The target was a head-to-tail adaptor from an unclassified Caudoviricetes virus.

Target sequence: MHYFPNHVVTVVEAEIAAIKSTLARPEGEDVSRMARQRAASMLTRGEIESHEYPSAVIGQARDLLIEDRRKGGPAWCVFRQEWRVRVLQA

Starting nanobody, numbered sequentially along the chain: QVQLVESGGGLVQAGGSLRLSCAASGSILSINVMGWYRQAPGKQRELVAAISSDGSTDYADSVKGRFTISRDNAKNTVYLQMNSLKPGDTAVYYCNLQNLTLLSVEEYWGQGTQVTVSS

None of these binders was made or tested, so every structure and binding effect here is a prediction.

## Trial 1: Positions 31 and 56

We begin with two substitutions in the binder, Ile31 to Met and Ser56 to Asn. Ile31, in CDR1, lay against the target's Arg33, Arg36 and Gln37, while Ser56, in CDR2, hydrogen-bonded to the target's Ser41.

Consider this pair, which was predicted to worsen binding greatly. The variant could not be placed reliably on the target, leaving no contacts to explain the loss or to divide the blame. The starting design remained the running best.

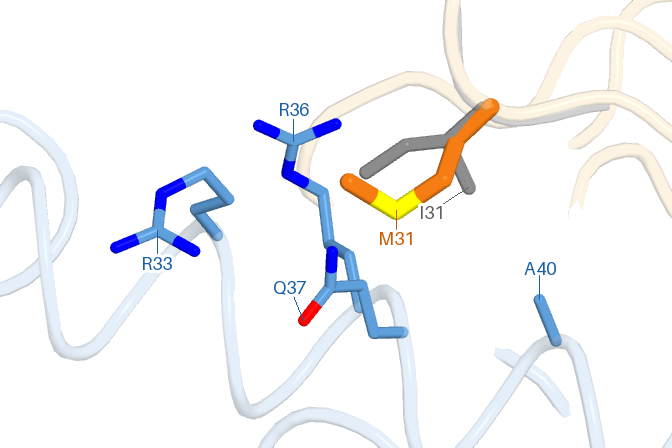
Ile31 to Met beside the target's Arg33, Arg36, Gln37 and Ala40, with the old side chain gray, the new one orange and target residues blue. Throughout, dashed lines are the polar contacts of just the one model drawn; the description keeps to bonds found in a majority of the models.

## Trial 2: Positions 98 and 100

In CDR3 came Gln98 to Arg and Leu100 to Met. Gln98 hydrogen-bonded to the target's Ser50, and Leu100 nestled among its Ala40, Leu43 and Tyr53.

This variant, modelled against the target, gave a gain in affinity. Arg98 traded the hydrogen bond for contact with the target's Leu43. Met100 kept leucine's neighbors and added a backbone hydrogen bond with the target's Arg36. Long, flexible side chains may have settled better on this largely nonpolar patch, though neither could be credited alone. Both were carried forward.

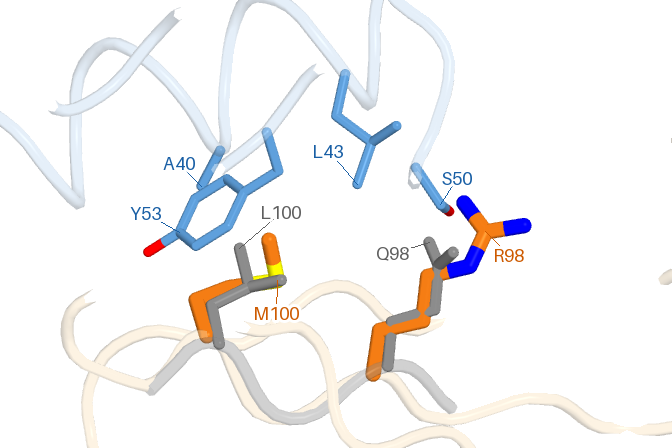
Gln98 to Arg and Leu100 to Met, with the target's Ala40, Leu43, Ser50 and Tyr53.

## Trial 3: Position 98

Next was Arg98 to Asn, replacing the side chain that rested on the target's Leu43.

Here was the takeaway: predicted binding deteriorated. Asn98 made no lasting contact with the target, probably because it was too short and polar to cover the leucine as arginine's hydrocarbon stem could. Arg98 stayed.

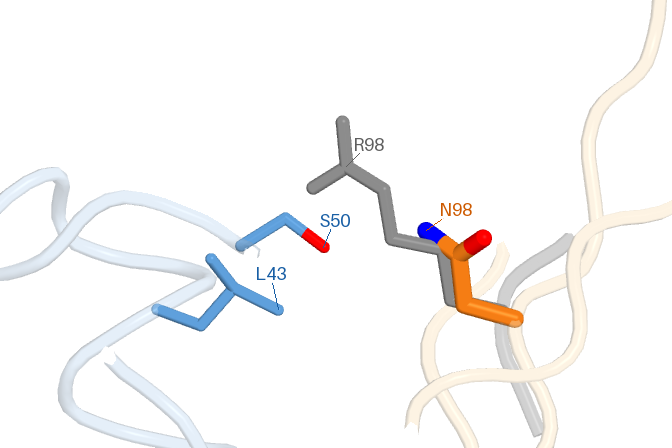
Arg98 to Asn, with the target's Leu43 and Ser50.

## Trial 4: Position 54

Asp54 to Asn removed a charge from CDR2. In the running best, the aspartate lay against the target's Gln37 and hydrogen-bonded to both Gln37 and Ser41.

Following this substitution, the complex showed essentially unchanged predicted binding. Asn54 kept the bond to Ser41 but let go of Gln37, while the binder's Val33 picked up the target's Ala40. The charge seemed dispensable when a similar polar group took its place. With no clear gain, Asp54 was retained.

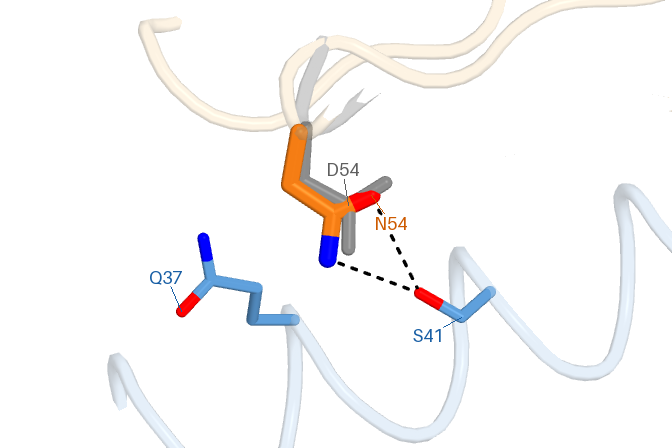
Asp54 to Asn, with the target's Gln37 and Ser41.

## Trial 5: Positions 31 and 102

This trial combined Ile31 to Val with Leu102 to Glu. Ile31 spanned the target's Arg33, Arg36 and Gln37, and Leu102, in CDR3, touched its Leu23.

If tested, the pair should come out behind the running best, according to the prediction. The shorter Val31 no longer reached Arg33, and Glu102 still met Leu23, now setting a charged side chain against a greasy one. Either could have been costly, and neither was kept.

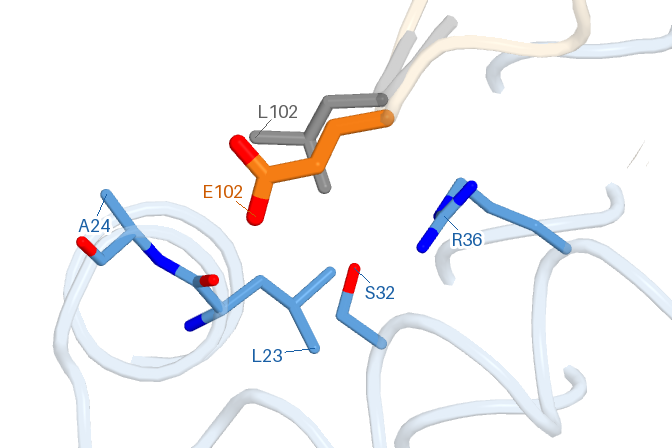
Leu102 to Glu, with the target's Leu23, Ala24, Ser32 and Arg36.

## Trial 6: Position 56

Now take Ser56 to Leu. In the running best, this small serine simply rested against the target's Ser41.

By the model's reckoning, the variant was a stronger binder than the running best. Leu56 stretched across the target's Ser41, Thr44 and Arg45. Elsewhere, the binder's Val105 gained contact with the target's Ser50, and Asp54 lost its hydrogen bond to Ser41.

Threonine's methyl group and arginine's stem offer nonpolar surface even on a polar-looking helix, and covering it probably outweighed the lost bond. Leu56 joined the running best.

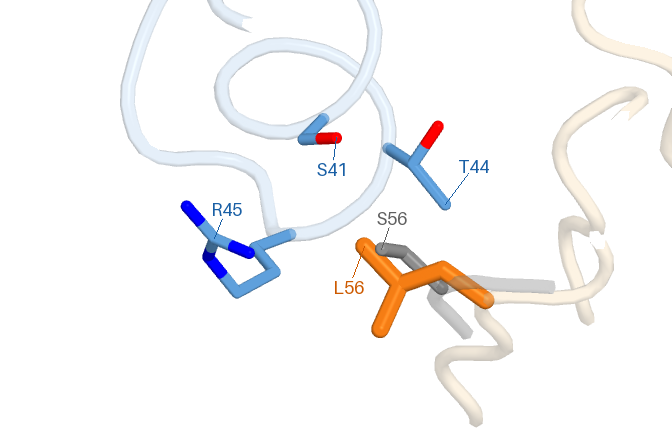
Ser56 to Leu, with the target's Ser41, Thr44 and Arg45.

## Trial 7: Position 56

Leu56 to His put a ring where leucine had covered the target's Ser41, Thr44 and Arg45.

Consider this exchange, which tended to worsen binding in the model. Of those neighbors, His56 touched only Ser41, and the binder's Val105 lost the target's Ser50. A flat, polar ring apparently could not follow the surface as a branched aliphatic chain did, so Leu56 stayed.

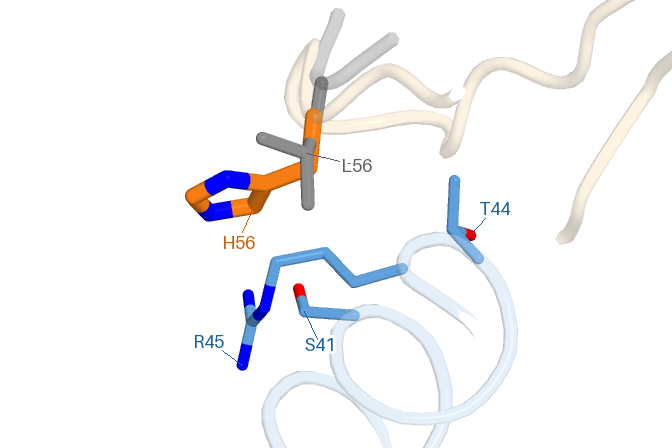
Leu56 to His, with the target's Ser41, Thr44 and Arg45.

## Trial 8: Positions 56 and 102

Leu56 to Ser came together with Leu102 to Val. Leu56 lay along the target's Ser41, Thr44 and Arg45, and Leu102 by now touched both its Leu23 and Ala24.

The variant, assessed against the target, gave a loss in predicted affinity. Ser56 hydrogen-bonded to Ser41 and Arg45, and the binder's Ser53 and Asp54 gained bonds to the target's Gln37 and Ser41, respectively. But Ser56 left Thr44 and Val102 left Ala24, while the binder's Leu103 and Val105 lost the target's Val57 and Ser50.

The added hydrogen bonds apparently did not repay the lost packing. Serine had already trailed leucine at position 56, so valine's own effect was unclear. Both substitutions were dropped.

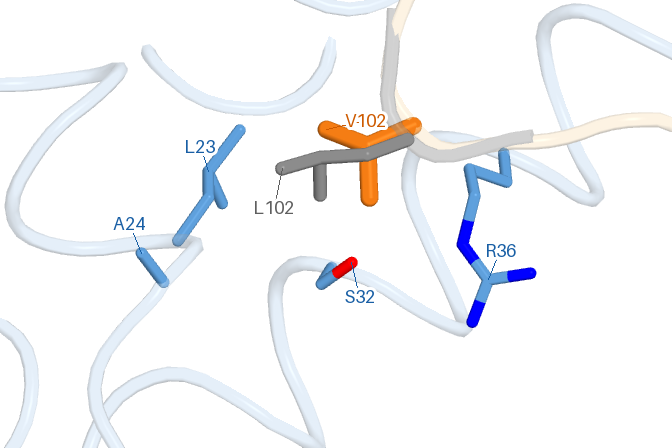
Leu102 to Val, with the target's Leu23, Ala24, Ser32 and Arg36.

## Trial 9: Positions 51 and 54

Within CDR2 came Ile51 to Leu and Asp54 to Ile. Ile51 only grazed the target's Thr44, whereas Asp54 lay against its Gln37 and hydrogen-bonded to it.

The takeaway here was that predicted binding deteriorated sharply. No dependable bound arrangement emerged. Isoleucine cannot supply aspartate's side-chain hydrogen bond, but the change at position 51 might also have disturbed the loop. Neither was adopted.

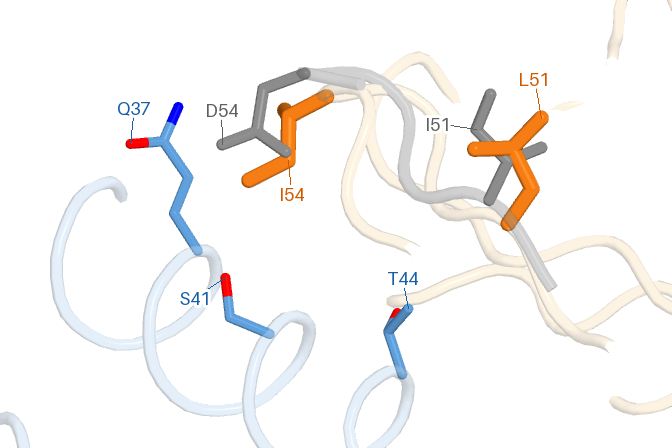
Ile51 to Leu and Asp54 to Ile, with the target's Gln37, Ser41 and Thr44.

## Trial 10: Position 103

Leu103 to Arg changed a CDR3 residue tucked against the target's Lys20, Val57 and Ile58.

Following this substitution, the modelled complex showed severely impaired binding. Arg103 lost that packing and brought its positive charge close to Lys20, while the binder's Asp58 lost contact with the target's Arg45. Repulsion and the loss of a hydrophobic anchor probably acted together. Leu103 stayed.

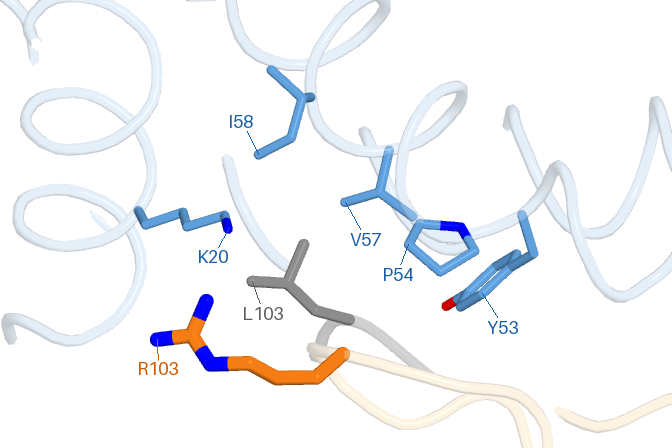
Leu103 to Arg, with the target's Lys20, Tyr53, Pro54, Val57 and Ile58.

## Trial 11: Positions 56 and 102

Here the substitutions were Leu56 to Tyr and Leu102 to Ile. The first leucine covered the target's Ser41, Thr44 and Arg45, and the second its Leu23 and Ala24.

Were this pair tested, it would be expected to finish far behind the running best. Tyr56 held only Ser41, and the binder's Val105 lost the target's Ser50. Ile102 kept Leu23 but exchanged Ala24 for the target's Arg36. The echo of histidine suggested that rings fitted position 56 poorly, although Ile102 may have shared the blame. Both leucines remained.

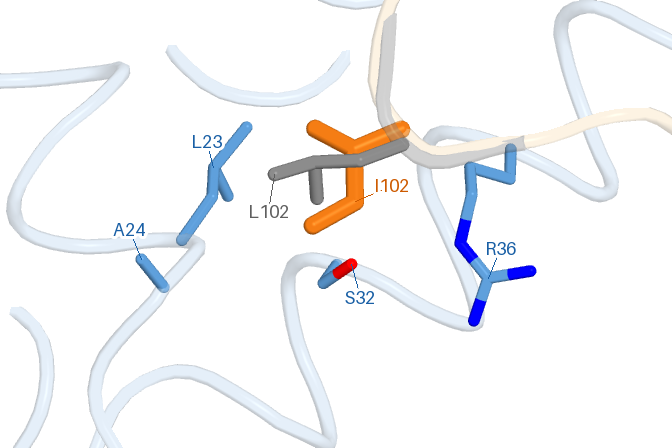
Leu102 to Ile, with the target's Leu23, Ala24, Ser32 and Arg36.

## Trial 12: Positions 31 and 54

Ile31 to Met was now paired with Asp54 to Leu. Both original residues touched the target's Gln37, Asp54 through a hydrogen bond, and Ile31 also reached its Arg33 and Arg36.

By the model's reckoning, this was a much weaker binder than the running best. Its position on the target was left unresolved. Met31 and a nonpolar residue at 54 had each appeared in an earlier failure, which cast suspicion on both without isolating either. The pair was discarded.

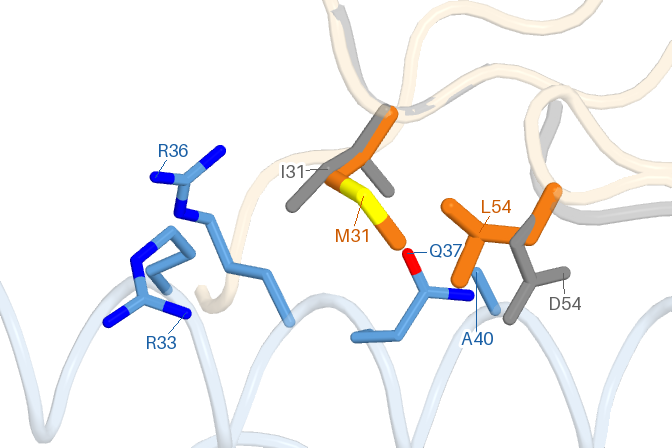
Ile31 to Met and Asp54 to Leu, laid onto the earlier design's pose, with the target's Arg33, Arg36, Gln37 and Ala40.

## Trial 13: Position 103

Leu103 to Trp enlarged the side chain that sat against the target's Lys20, Val57 and Ile58.

Consider this larger residue, which was computed to worsen binding. Trp103 kept those neighbors and also reached the target's Leu23, but the binder's Leu102 lost the target's Ala24. The bulky ring may have crowded the adjoining part of the loop. It cost less than arginine had, consistent with a hydrophobic site of limited size, and Leu103 was retained.

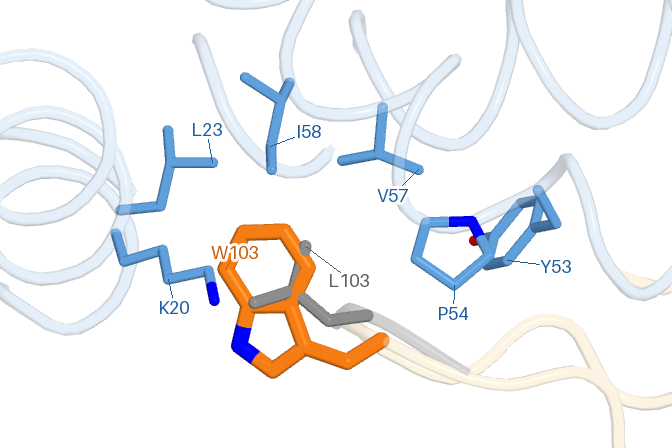
Leu103 to Trp, with the target's Lys20, Leu23, Tyr53, Pro54, Val57 and Ile58.

## Trial 14: Position 33

Back in CDR1, Val33 to His altered a residue that only brushed the target's Ala40 and Thr44.

Modelled against the target, this variant gave a large loss in affinity. His33 hydrogen-bonded to the target's Gln37 and Thr44 and pressed against Ala40 and Ser41. The binder's Asp58 formed a salt bridge with the target's Arg45, and its Leu47 and Val105 reached the target's Thr44 and Leu43, respectively.

Yet the binder's Leu56 lost Ser41, Thr44 and Arg45 altogether. Histidine seemed to have wedged in at the expense of more valuable packing, so Val33 stayed.

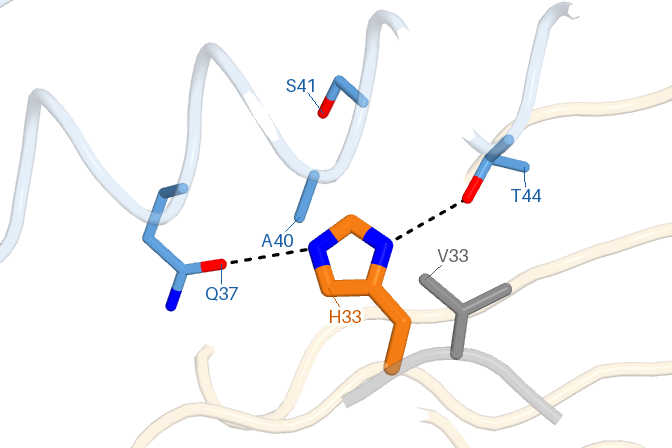
Val33 to His, with the target's Gln37, Ala40, Ser41 and Thr44.

## Trial 15: Position 101

Thr101 to Met changed a CDR3 residue that made a backbone hydrogen bond with the target's Tyr53.

The takeaway was that predicted binding held about steady. Met101 made the same bond, which presumably depended little on the side chain. Thr101 was kept.

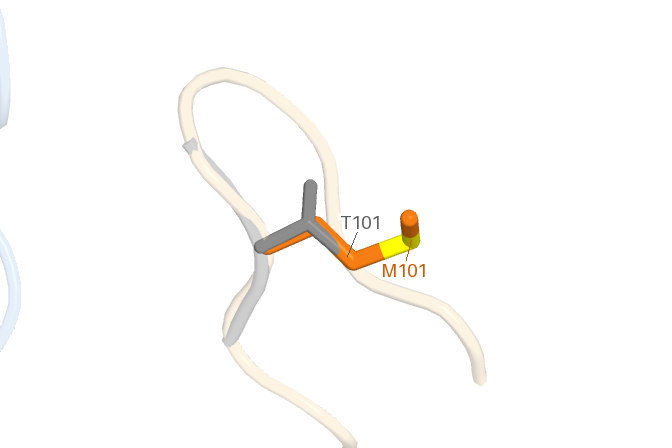
Thr101 to Met, with no target residue close enough to be drawn.

## Trial 16: Position 104

Further along CDR3 came Ser104 to Met, where the serine had only glancing contact with the target's Tyr53.

Following the substitution, the complex showed much the same predicted binding. Met104 likewise just skimmed Tyr53, so its extra length apparently found nothing useful to cover. Ser104 remained.

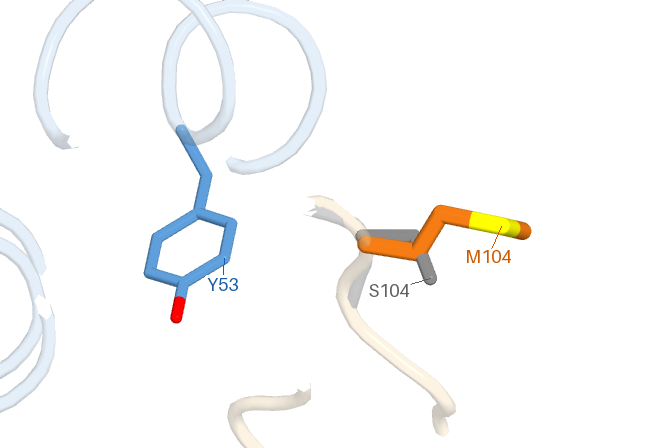
Ser104 to Met, with the target's Tyr53.

## Trial 17: Position 98

Arg98 to Met removed the charge from the side chain lying against the target's Leu43.

If tested, it should come out roughly level with the running best, the model suggested. Met98 also lay against Leu43. Together with the loss seen for asparagine, this implied that reach and nonpolar surface mattered more than charge. Arg98 was left in place.

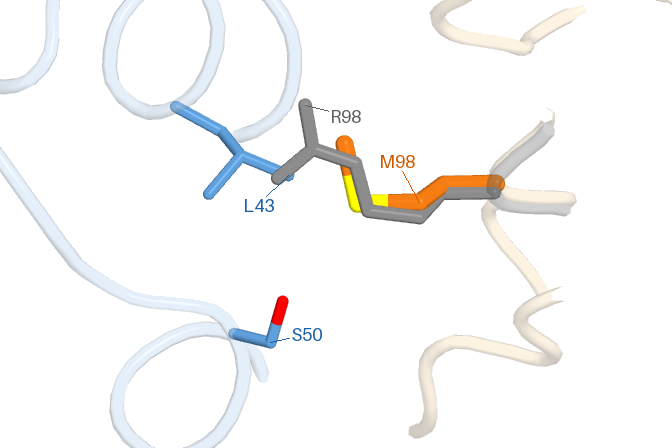
Arg98 to Met, with the target's Leu43 and Ser50.

## The overall best and what the predictions favored

The overall best was the design from trial 6, carrying Ser56 to Leu, Gln98 to Arg and Leu100 to Met. It was predicted to bind far better than the starting nanobody, with a confidently modelled interface.

Final sequence: QVQLVESGGGLVQAGGSLRLSCAASGSILSINVMGWYRQAPGKQRELVAAISSDGLTDYADSVKGRFTISRDNAKNTVYLQMNSLKPGDTAVYYCNLRNMTLLSVEEYWGQGTQVTVSS

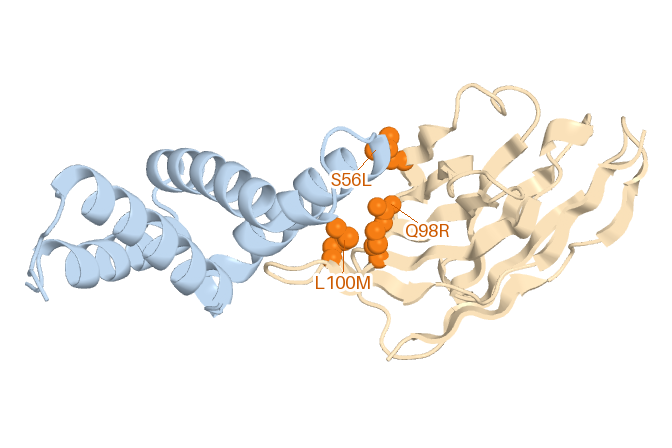
The whole final complex, with the target pale blue, the binder pale orange and the side chains that differ from the start as orange spheres.

So what did this target want? The predictions favored well-fitted nonpolar side chains along its helices. In the binder's CDR3, that meant a long residue at 98, arginine or methionine, reaching the target's Leu43, alongside Met100 against its Ala40, Leu43 and Tyr53. Leucine was favored at 103, against the target's Lys20, Val57 and Ile58. Leu102 covered the target's Leu23 and Ala24, though its alternatives were only tried in pairs, and Val105 met the target's Ser50 and Tyr53. Binder positions 101 and 104 tolerated methionine without benefit.

In the other loops, the predictions favored leucine at 56, across the target's Ser41, Thr44 and Arg45, with the binder's Asp58 also touching Arg45. Position 54 accepted either aspartate or asparagine as a hydrogen-bonding residue. Ile31, against the target's Arg33, Arg36 and Gln37, was best left alone, although it too was only changed in pairs.

The things to avoid were a positive charge or a bulky ring at binder position 103, a short polar residue at 98, histidine at 33, rings at 56 and, less certainly, nonpolar residues at 54. Above all, new hydrogen bonds did not improve predicted binding when they came at the expense of the packing around the binder's Leu56.